# Nanobody variants against a phage protein

The target was a phage protein, or possibly one domain of it. Its site comprised a strand running from Y70 to D75, strand residues C12, C17 and F19, a loop through N13, G14 and H15, and an acidic loop carrying S46, D47 and D48.

Target sequence: MLTTVYLILSICNGHSCDFKGLEEFTGSKENAIQVCQIARQDYPASDDIQCYFKTEDSDGVYFDSVDGQYEIIIDKD

Starting nanobody: DVQLVESGGGLVQPGGSLRLSCAASGFTFTIYTMGWFRQAPGKEREFIGAISLSGRVRYYAISERGRFTISRDNSKNTLYLQMNSLRPEDTAVYYCAAPRSSSIRVPNPDSYTYWGQGTLVTVSS

Structure prediction before any mutation:
């Protein structure tokens, strides 16, 4: 089974927040996590740049950080 | 003068629910990311989560795993924390706060400029 891990930057400017997908890594779960975490090291150290799993249902889109510490929830209209 | 005033704390039994409110004044509430923190006796202030300007995007510390929900009503300048399935370890003073940055990813309390005085939640039989 292939897993995709997302390297995501959050950008907020006082009016709105946007989430920018920097890179995607697809492979075995363990390999996709490792490659994303290595790639993250090429970016400035920031809480705004993290590796996530993505899931989605009828109520929203959910990003869970691969280190298990944070979750982003985006409501669907 | 910026003011954040939490309310809704109190004594609740384990398994119960409680809704906290945070009334904001003295600044333009609708252009601020808002956060919730808590501090149990003898512990450091712990991040619960943050909510974007519109309320559509929420960012949580994973330890709560769907028990807590942050929302806001921009027409009332009010931030909310819905707490369900409460446990004795949820006993703490709960704080709302507003950060210097508009970023949703603001788990560090040092990123927050404005703080409320807190509301006590006690979960006990």
């Amino acid at each position: 089974m292939l897993t995709t891990v997302y390297l995501i930057l959050s950008i907020c400017n006082g009016h709105s927040c946007d989430f920018k997908g920097l890179e995607e890594f697809t492979g075995s779960k363990e390999n996709a996590i490792q490659v994303c975490q290595i790639a993250r090291q090429d970016y400035p150290a920031s809480d705004d740049i993290q590796c996530y799993f993505k899931t989605e249902d009828s109520d929203g889109v959910y990003f869970d950080s691969v280190d298990g510490q944070y979750e982003i929830i985006i409501d669907k209209d | 003068d910026v003011q954040l005033v939490e309310s809704g704390g109190g004594l609740v039994q384990p398994g119960g629910s409680l809704r906290l409110s945070c009334a904001a004044s003295g600044f333009t509430f609708t252009i601020y990311t808002m956060g919730w923190f808590r501090q149990a006796p003898g512990k450091e202030r712990e991040f619960i989560g943050a909510i974007s300007l519109s309320g559509r995007v929420r960012y949580y510390a994973i330890s709560e795993r769907g028990r807590f929900t942050i929302s806001r009503d921009n027409s009332k300048n009010t931030l909310y924390l819905q707490m369900n399935s409460l446990r004795p370890e949820d006993t703490a003073v709960y704080y709302c706060a507003a950060p210097r940055s508009s970023s949703i990813r603001v788990p560090n309390p040092d990123s927050y400029t404005y703080w409320g005085q807190g509301t006590l939640v006690t979960v006990s039989s």

Numbering was sequential along each chain, with no antibody scheme applied. However plausible, the structures and binding effects described here were all predicted, and none was measured.

In the starting model, binder R56, R58, Y60 and I62 paired backbone to backbone with target D75, I73, E71 and Q69, respectively. Each round made one or more replacements in the incumbent, the best design up to that point, and compared the result with it.

## CDR2 and the target strands

Round 1 tested V57F/Y59N. Binder V57 had rested against target F19 and I74, and binder Y59 against target Y70 and I72. The variant was predicted to leave the nanobody less able to bind, and was dropped. It could not be placed reliably on the target. Phenylalanine may have crowded its niche, or asparagine may have covered too little nonpolar surface, but the effects were not separable.

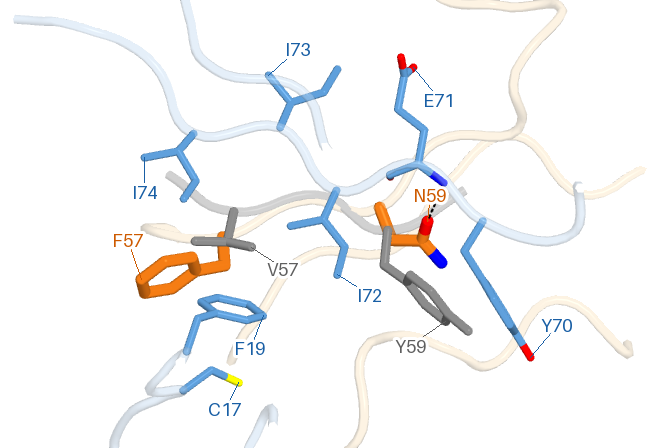
V57F/Y59N near target F19, Y70, I72 and I74, with old side chains in gray, new ones in orange and target residues in blue. These views use one predicted model apiece and draw its polar contacts as dashes; the text counts only contacts that most of the models share.

Round 2 made L53G, removing a side chain that had leaned on target G14. The computed verdict was a probably better binder, and it became the incumbent. G53 itself only grazed target H15, but binder I31 and Y32 gained backbone hydrogen bonds with target H15 and G14. Losing the leucine likely let the target loop approach CDR1.

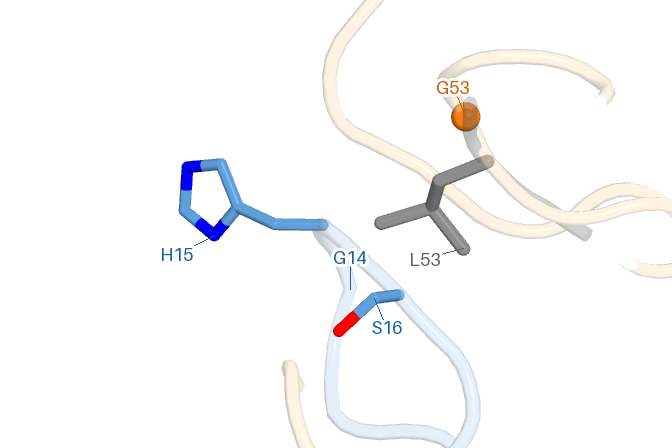
L53G beside target G14, H15 and S16.

Round 3 combined V57E/R105T. Binder V57 had touched target C17, F19 and I74, while R105, in CDR3, had formed a salt bridge with target D47. On the target, the pair was modelled as a large impairment and was discarded. No dependable pose emerged. Burying a carboxylate among nonpolar residues was a plausible cost, although losing the salt bridge could also have contributed.

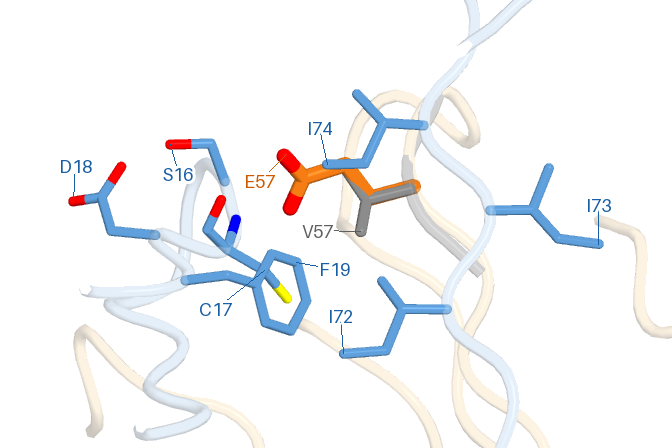
V57E laid onto the earlier design's pose, near target C17, F19, I72 and I74.

Round 4 introduced S52A/R58I. Binder S52 had only brushed target H15, S16 and C17, whereas R58 had paired with the backbone of target I73 and formed a salt bridge with D75. Swapped into the incumbent, the replacements impaired predicted binding and were not kept. The bound arrangement was uncertain. Loss of the positive charge was a reasonable suspect, though S52A could not be cleared.

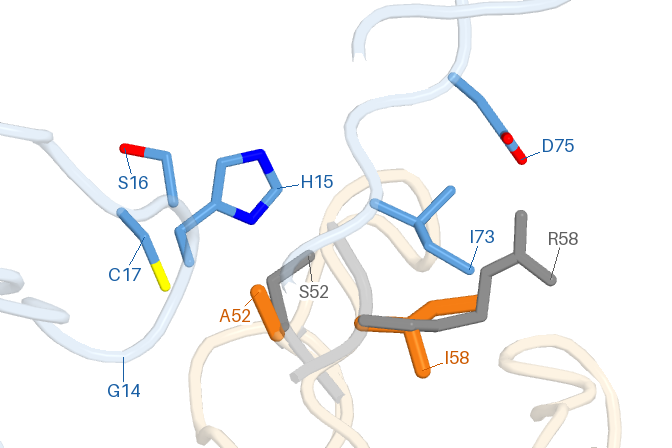
S52A/R58I with target H15, S16, C17, I73 and D75.

Round 5 tried R58L alone, at the same arginine that had engaged target I73 and D75. Following R58L, the nanobody was expected to bind less tightly, so the incumbent stood. The model gave no trustworthy contacts. Leucine could in principle have kept the backbone pairing, which suggested that the arginine side chain mattered, probably through its charge.

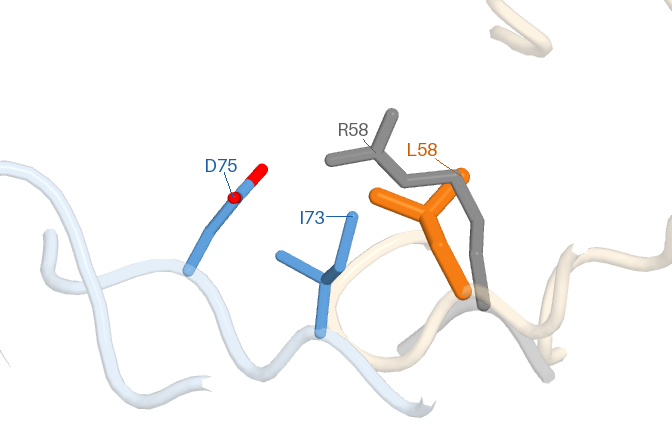
R58L opposite target I73 and D75.

Round 6 tested R56F/R58F. Binder R56 had lain against target D75 and paired with its backbone, alongside the bonds from R58 to target I73 and D75. This variant was also predicted to be less able to bind, and was set aside. Its placement remained unresolved. Aromatic rings presumably offered bulk without complementing the acidic end of the target strand.

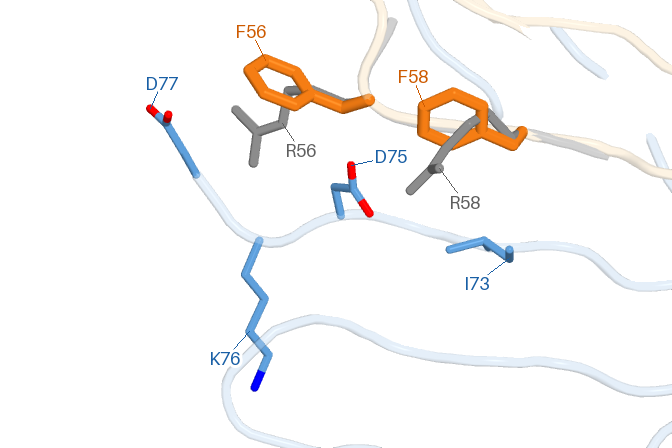
R56F/R58F near target I73, D75, K76 and D77.

## CDR1, CDR3 and the target loops

Round 7 made T33L in CDR1, where threonine had shared a backbone hydrogen bond with target G14. The prediction marked it as a much better binder, and it was carried forward. L33 kept that bond and added contact with target H15. Binder Y32 now lay against H15 too, and binder P99 and S101 engaged target G14, although the backbone bonds from binder I31 and Y32 disappeared. The larger nonpolar side chain probably helped seat the target loop between CDR1 and CDR3.

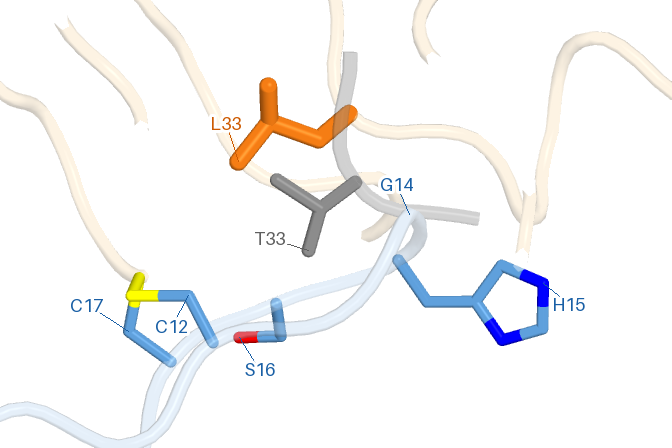
T33L beside target C12, G14, H15 and C17.

Round 8 introduced R105H. In this incumbent, the arginine had only skimmed target S46, D47 and D48. The modelled effect on binding was a probable impairment, and arginine stayed. H105 settled against target D48, while binder Y32 lost contact with target H15 and binder I104 with target N13. Those losses, or reduced positive charge near the acidic loop, may have been responsible in this background.

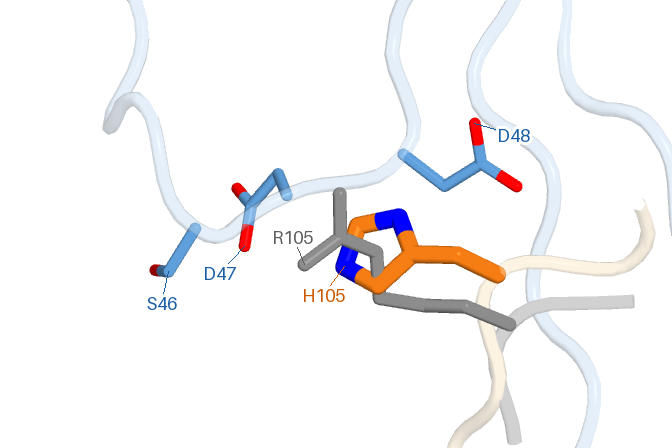
R105H beside target S46, D47 and D48.

Round 9 tried L33H. The leucine had bonded through its backbone to target G14 and touched H15. Placed in the incumbent, histidine sharply impaired predicted binding and was rejected. H33 lay against target C12 and C17 instead, and binder I104 lost its contact with target N13. A polar, rigid ring apparently cradled the target loop less well than leucine did.

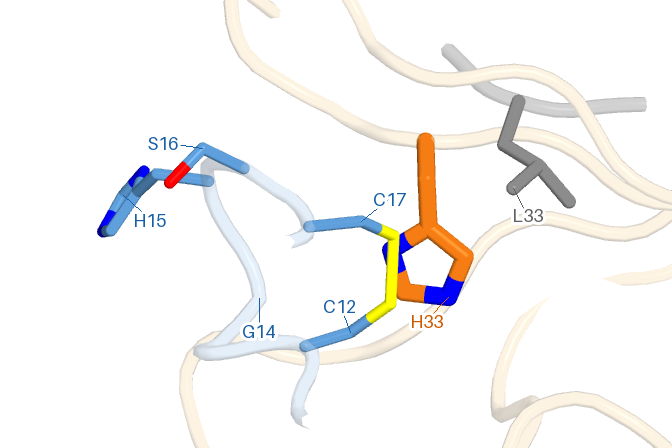
L33H among target C12, G14, H15 and C17.

## The backbone pairing

Round 10 made R58P. The arginine had paired with and rested on target I73, besides bridging to D75. With proline there, the nanobody was expected to bind far less tightly, and the incumbent was retained. No convincing complex was obtained. Proline lacks a backbone amide hydrogen and fits strands poorly, so it likely disrupted the pairing as well as removing the charge, consistent with a heavier penalty than for R58L.

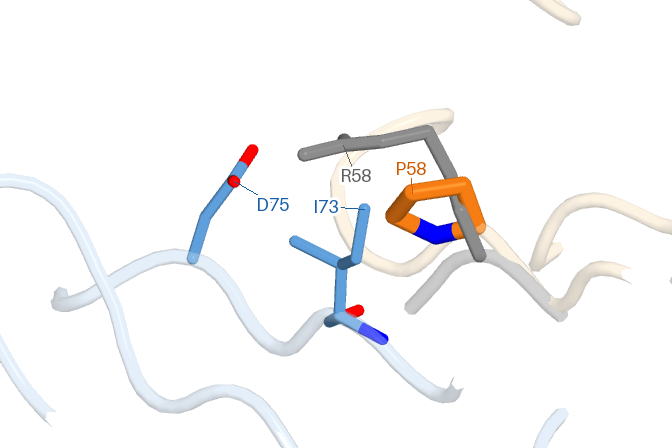
R58P laid onto the earlier design's pose, opposite target I73 and D75.

## The rim of the interface

Round 11 tested I104R in CDR3. The isoleucine had touched target C12 and N13 and shared a backbone hydrogen bond with C12. The variant was predicted to leave the nanobody better able to bind, and became the incumbent. R104 hydrogen-bonded to the backbone of target S46. Binder T30 and I31 gained hydrogen bonds with target H15, and binder L33 met target G14. Binder I31 and Y32 lost their packing against target H15, as did binder F47 against target Y70. A long, positive side chain plausibly suited the acidic loop, though the CDR1 rearrangement may also have helped.

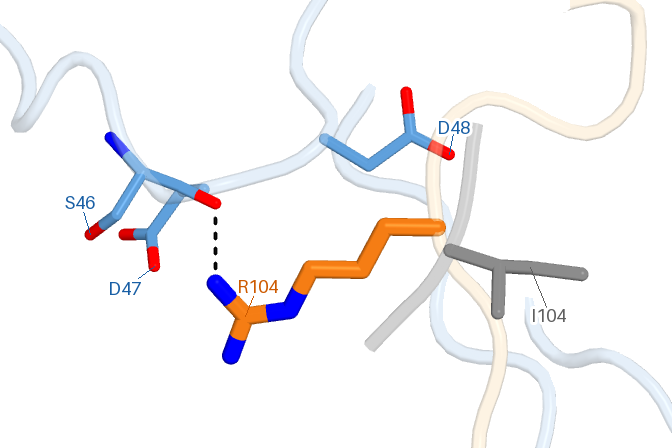
I104R near target S46, D47 and D48, with the old binder laid onto the new pose.

Round 12 introduced T30S, at a CDR1 residue whose backbone had hydrogen-bonded to target H15. The computed assessment was a much worse binder, so threonine remained. S30 preserved that bond, but binder R104 and R105 lost hydrogen bonds to the backbone of target S46 and D47. The local contacts did not explain why one methyl group mattered so much.

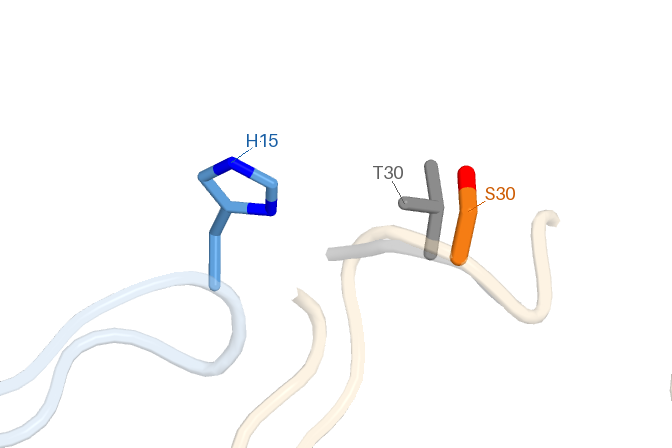
T30S beside target H15.

Round 13 tried P107I in CDR3, where proline had rested on target Y70. For predicted binding it was a probable wash, and the incumbent was unchanged. I107 also rested on Y70. Binder L33, I62 and R105 gained contact with target C12, D64 and D48, respectively, while hydrogen bonds to target S46 and D48 were lost. Either nonpolar residue seemed adequate against the tyrosine.

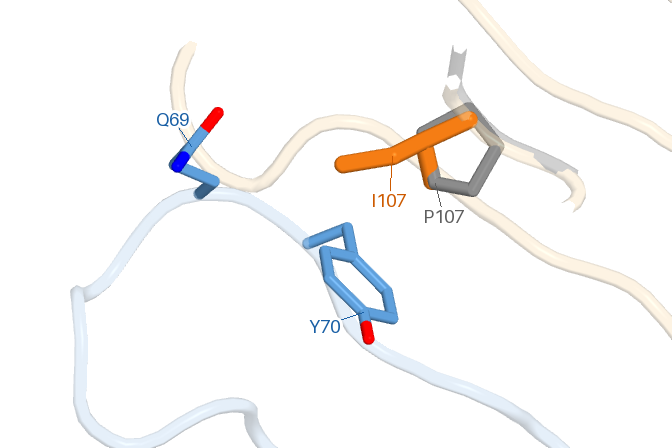
P107I beside target Q69 and Y70.

Round 14 combined I31D/R105H. Binder I31 had paired with the backbone of target H15. Binder R105 had hydrogen-bonded with target A45, D47 and D48, and sat close to the likewise positive target R40. Swapped into the incumbent, the pair boosted predicted binding, and both were kept. D31 retained the backbone bond, H105 lay against target D48 and still bonded to it through its own backbone, and binder L33 lost its packing on target G14. With R104 now supplying charge, histidine may have eased repulsion from target R40. However, R105H had fared worse in round 8 and I31D was never tested alone, so neither could take the credit.

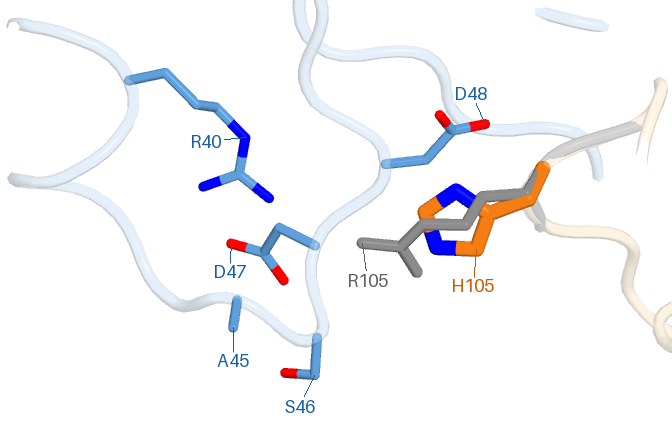
R105H near target R40, A45, S46, D47 and D48.

## CDR2 beside target residues 14 to 19

Round 15 made V57Y, where valine had nestled against target C17, F19 and I74. Following this replacement, the nanobody was expected to bind far less tightly, and valine was retained. Y57 touched the same residues plus target S16, and hydrogen-bonded to the C17 backbone. Binder Y59 and I62 also gained contact with target C12 and E71. The added contacts did not account for the decline, but the large ring may have strained a niche suited to a small nonpolar group.

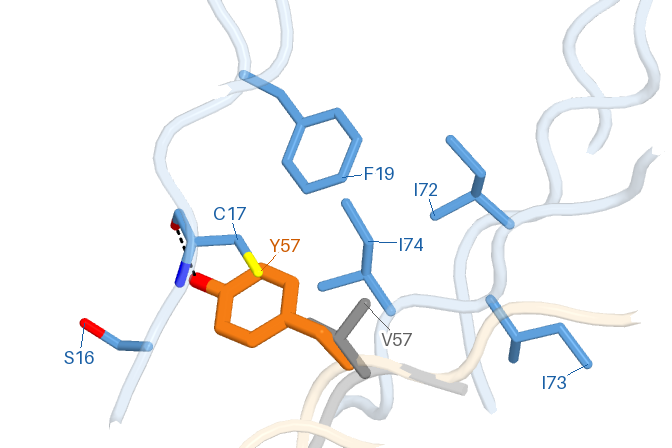
V57Y among target S16, C17, F19 and I74.

Round 16 tested G53E. The glycine had made backbone hydrogen bonds with target G14 and H15. The variant was predicted to leave the nanobody far less able to bind, and was dropped. E53 lay against target S16, and binder T30, D31 and L33 lost their hydrogen bonds to target H15 and G14. As with the original leucine, a side chain here probably held the target loop away from CDR1.

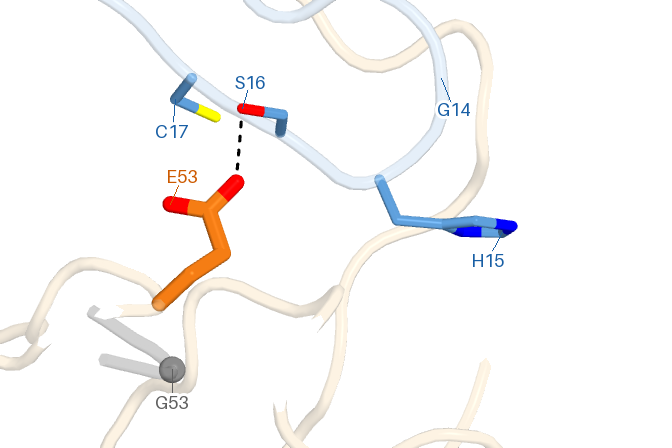
G53E beside target G14, H15, S16 and C17.

## The whole interface

The best design carried I31D/T33L/L53G/I104R/R105H. It was predicted to bind far better than the start, with a confidently modelled interface.

Final nanobody: DVQLVESGGGLVQPGGSLRLSCAASGFTFTDYLMGWFRQAPGKEREFIGAISGSGRVRYYAISERGRFTISRDNSKNTLYLQMNSLRPEDTAVYYCAAPRSSSRHVPNPDSYTYWGQGTLVTVSS

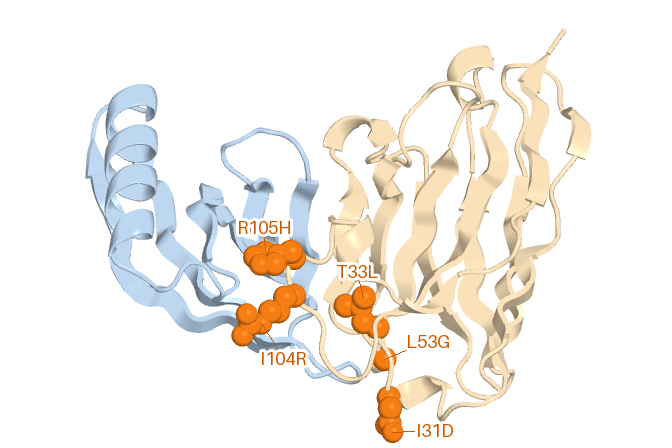
The whole final complex, with the target in pale blue, the binder in pale orange and side chains that differ from the start as orange spheres.

Along the target strand, the predictions favored backbone pairing through binder positions 56, 58, 60 and 62, with arginine at 58 facing target D75. Leucine there was worse and proline far worse. Binder position 57 suited a small nonpolar valine against target C17, F19 and I74, and every variant with an aromatic or acidic residue there declined. Binder Y59 covered target Y70 and I72, though it was never varied alone.

Around target G14 and H15, the models favored close backbone contact, with binder glycine at 53, leucine at 33 and threonine at 30. Bulk at 53, histidine at 33 and serine at 30 were the choices to avoid.

Toward the target's acidic loop, the predictions favored arginine at binder 104, with histidine at 105 supported only alongside R104 and D31. Binder position 107 accepted either proline or isoleucine against target Y70.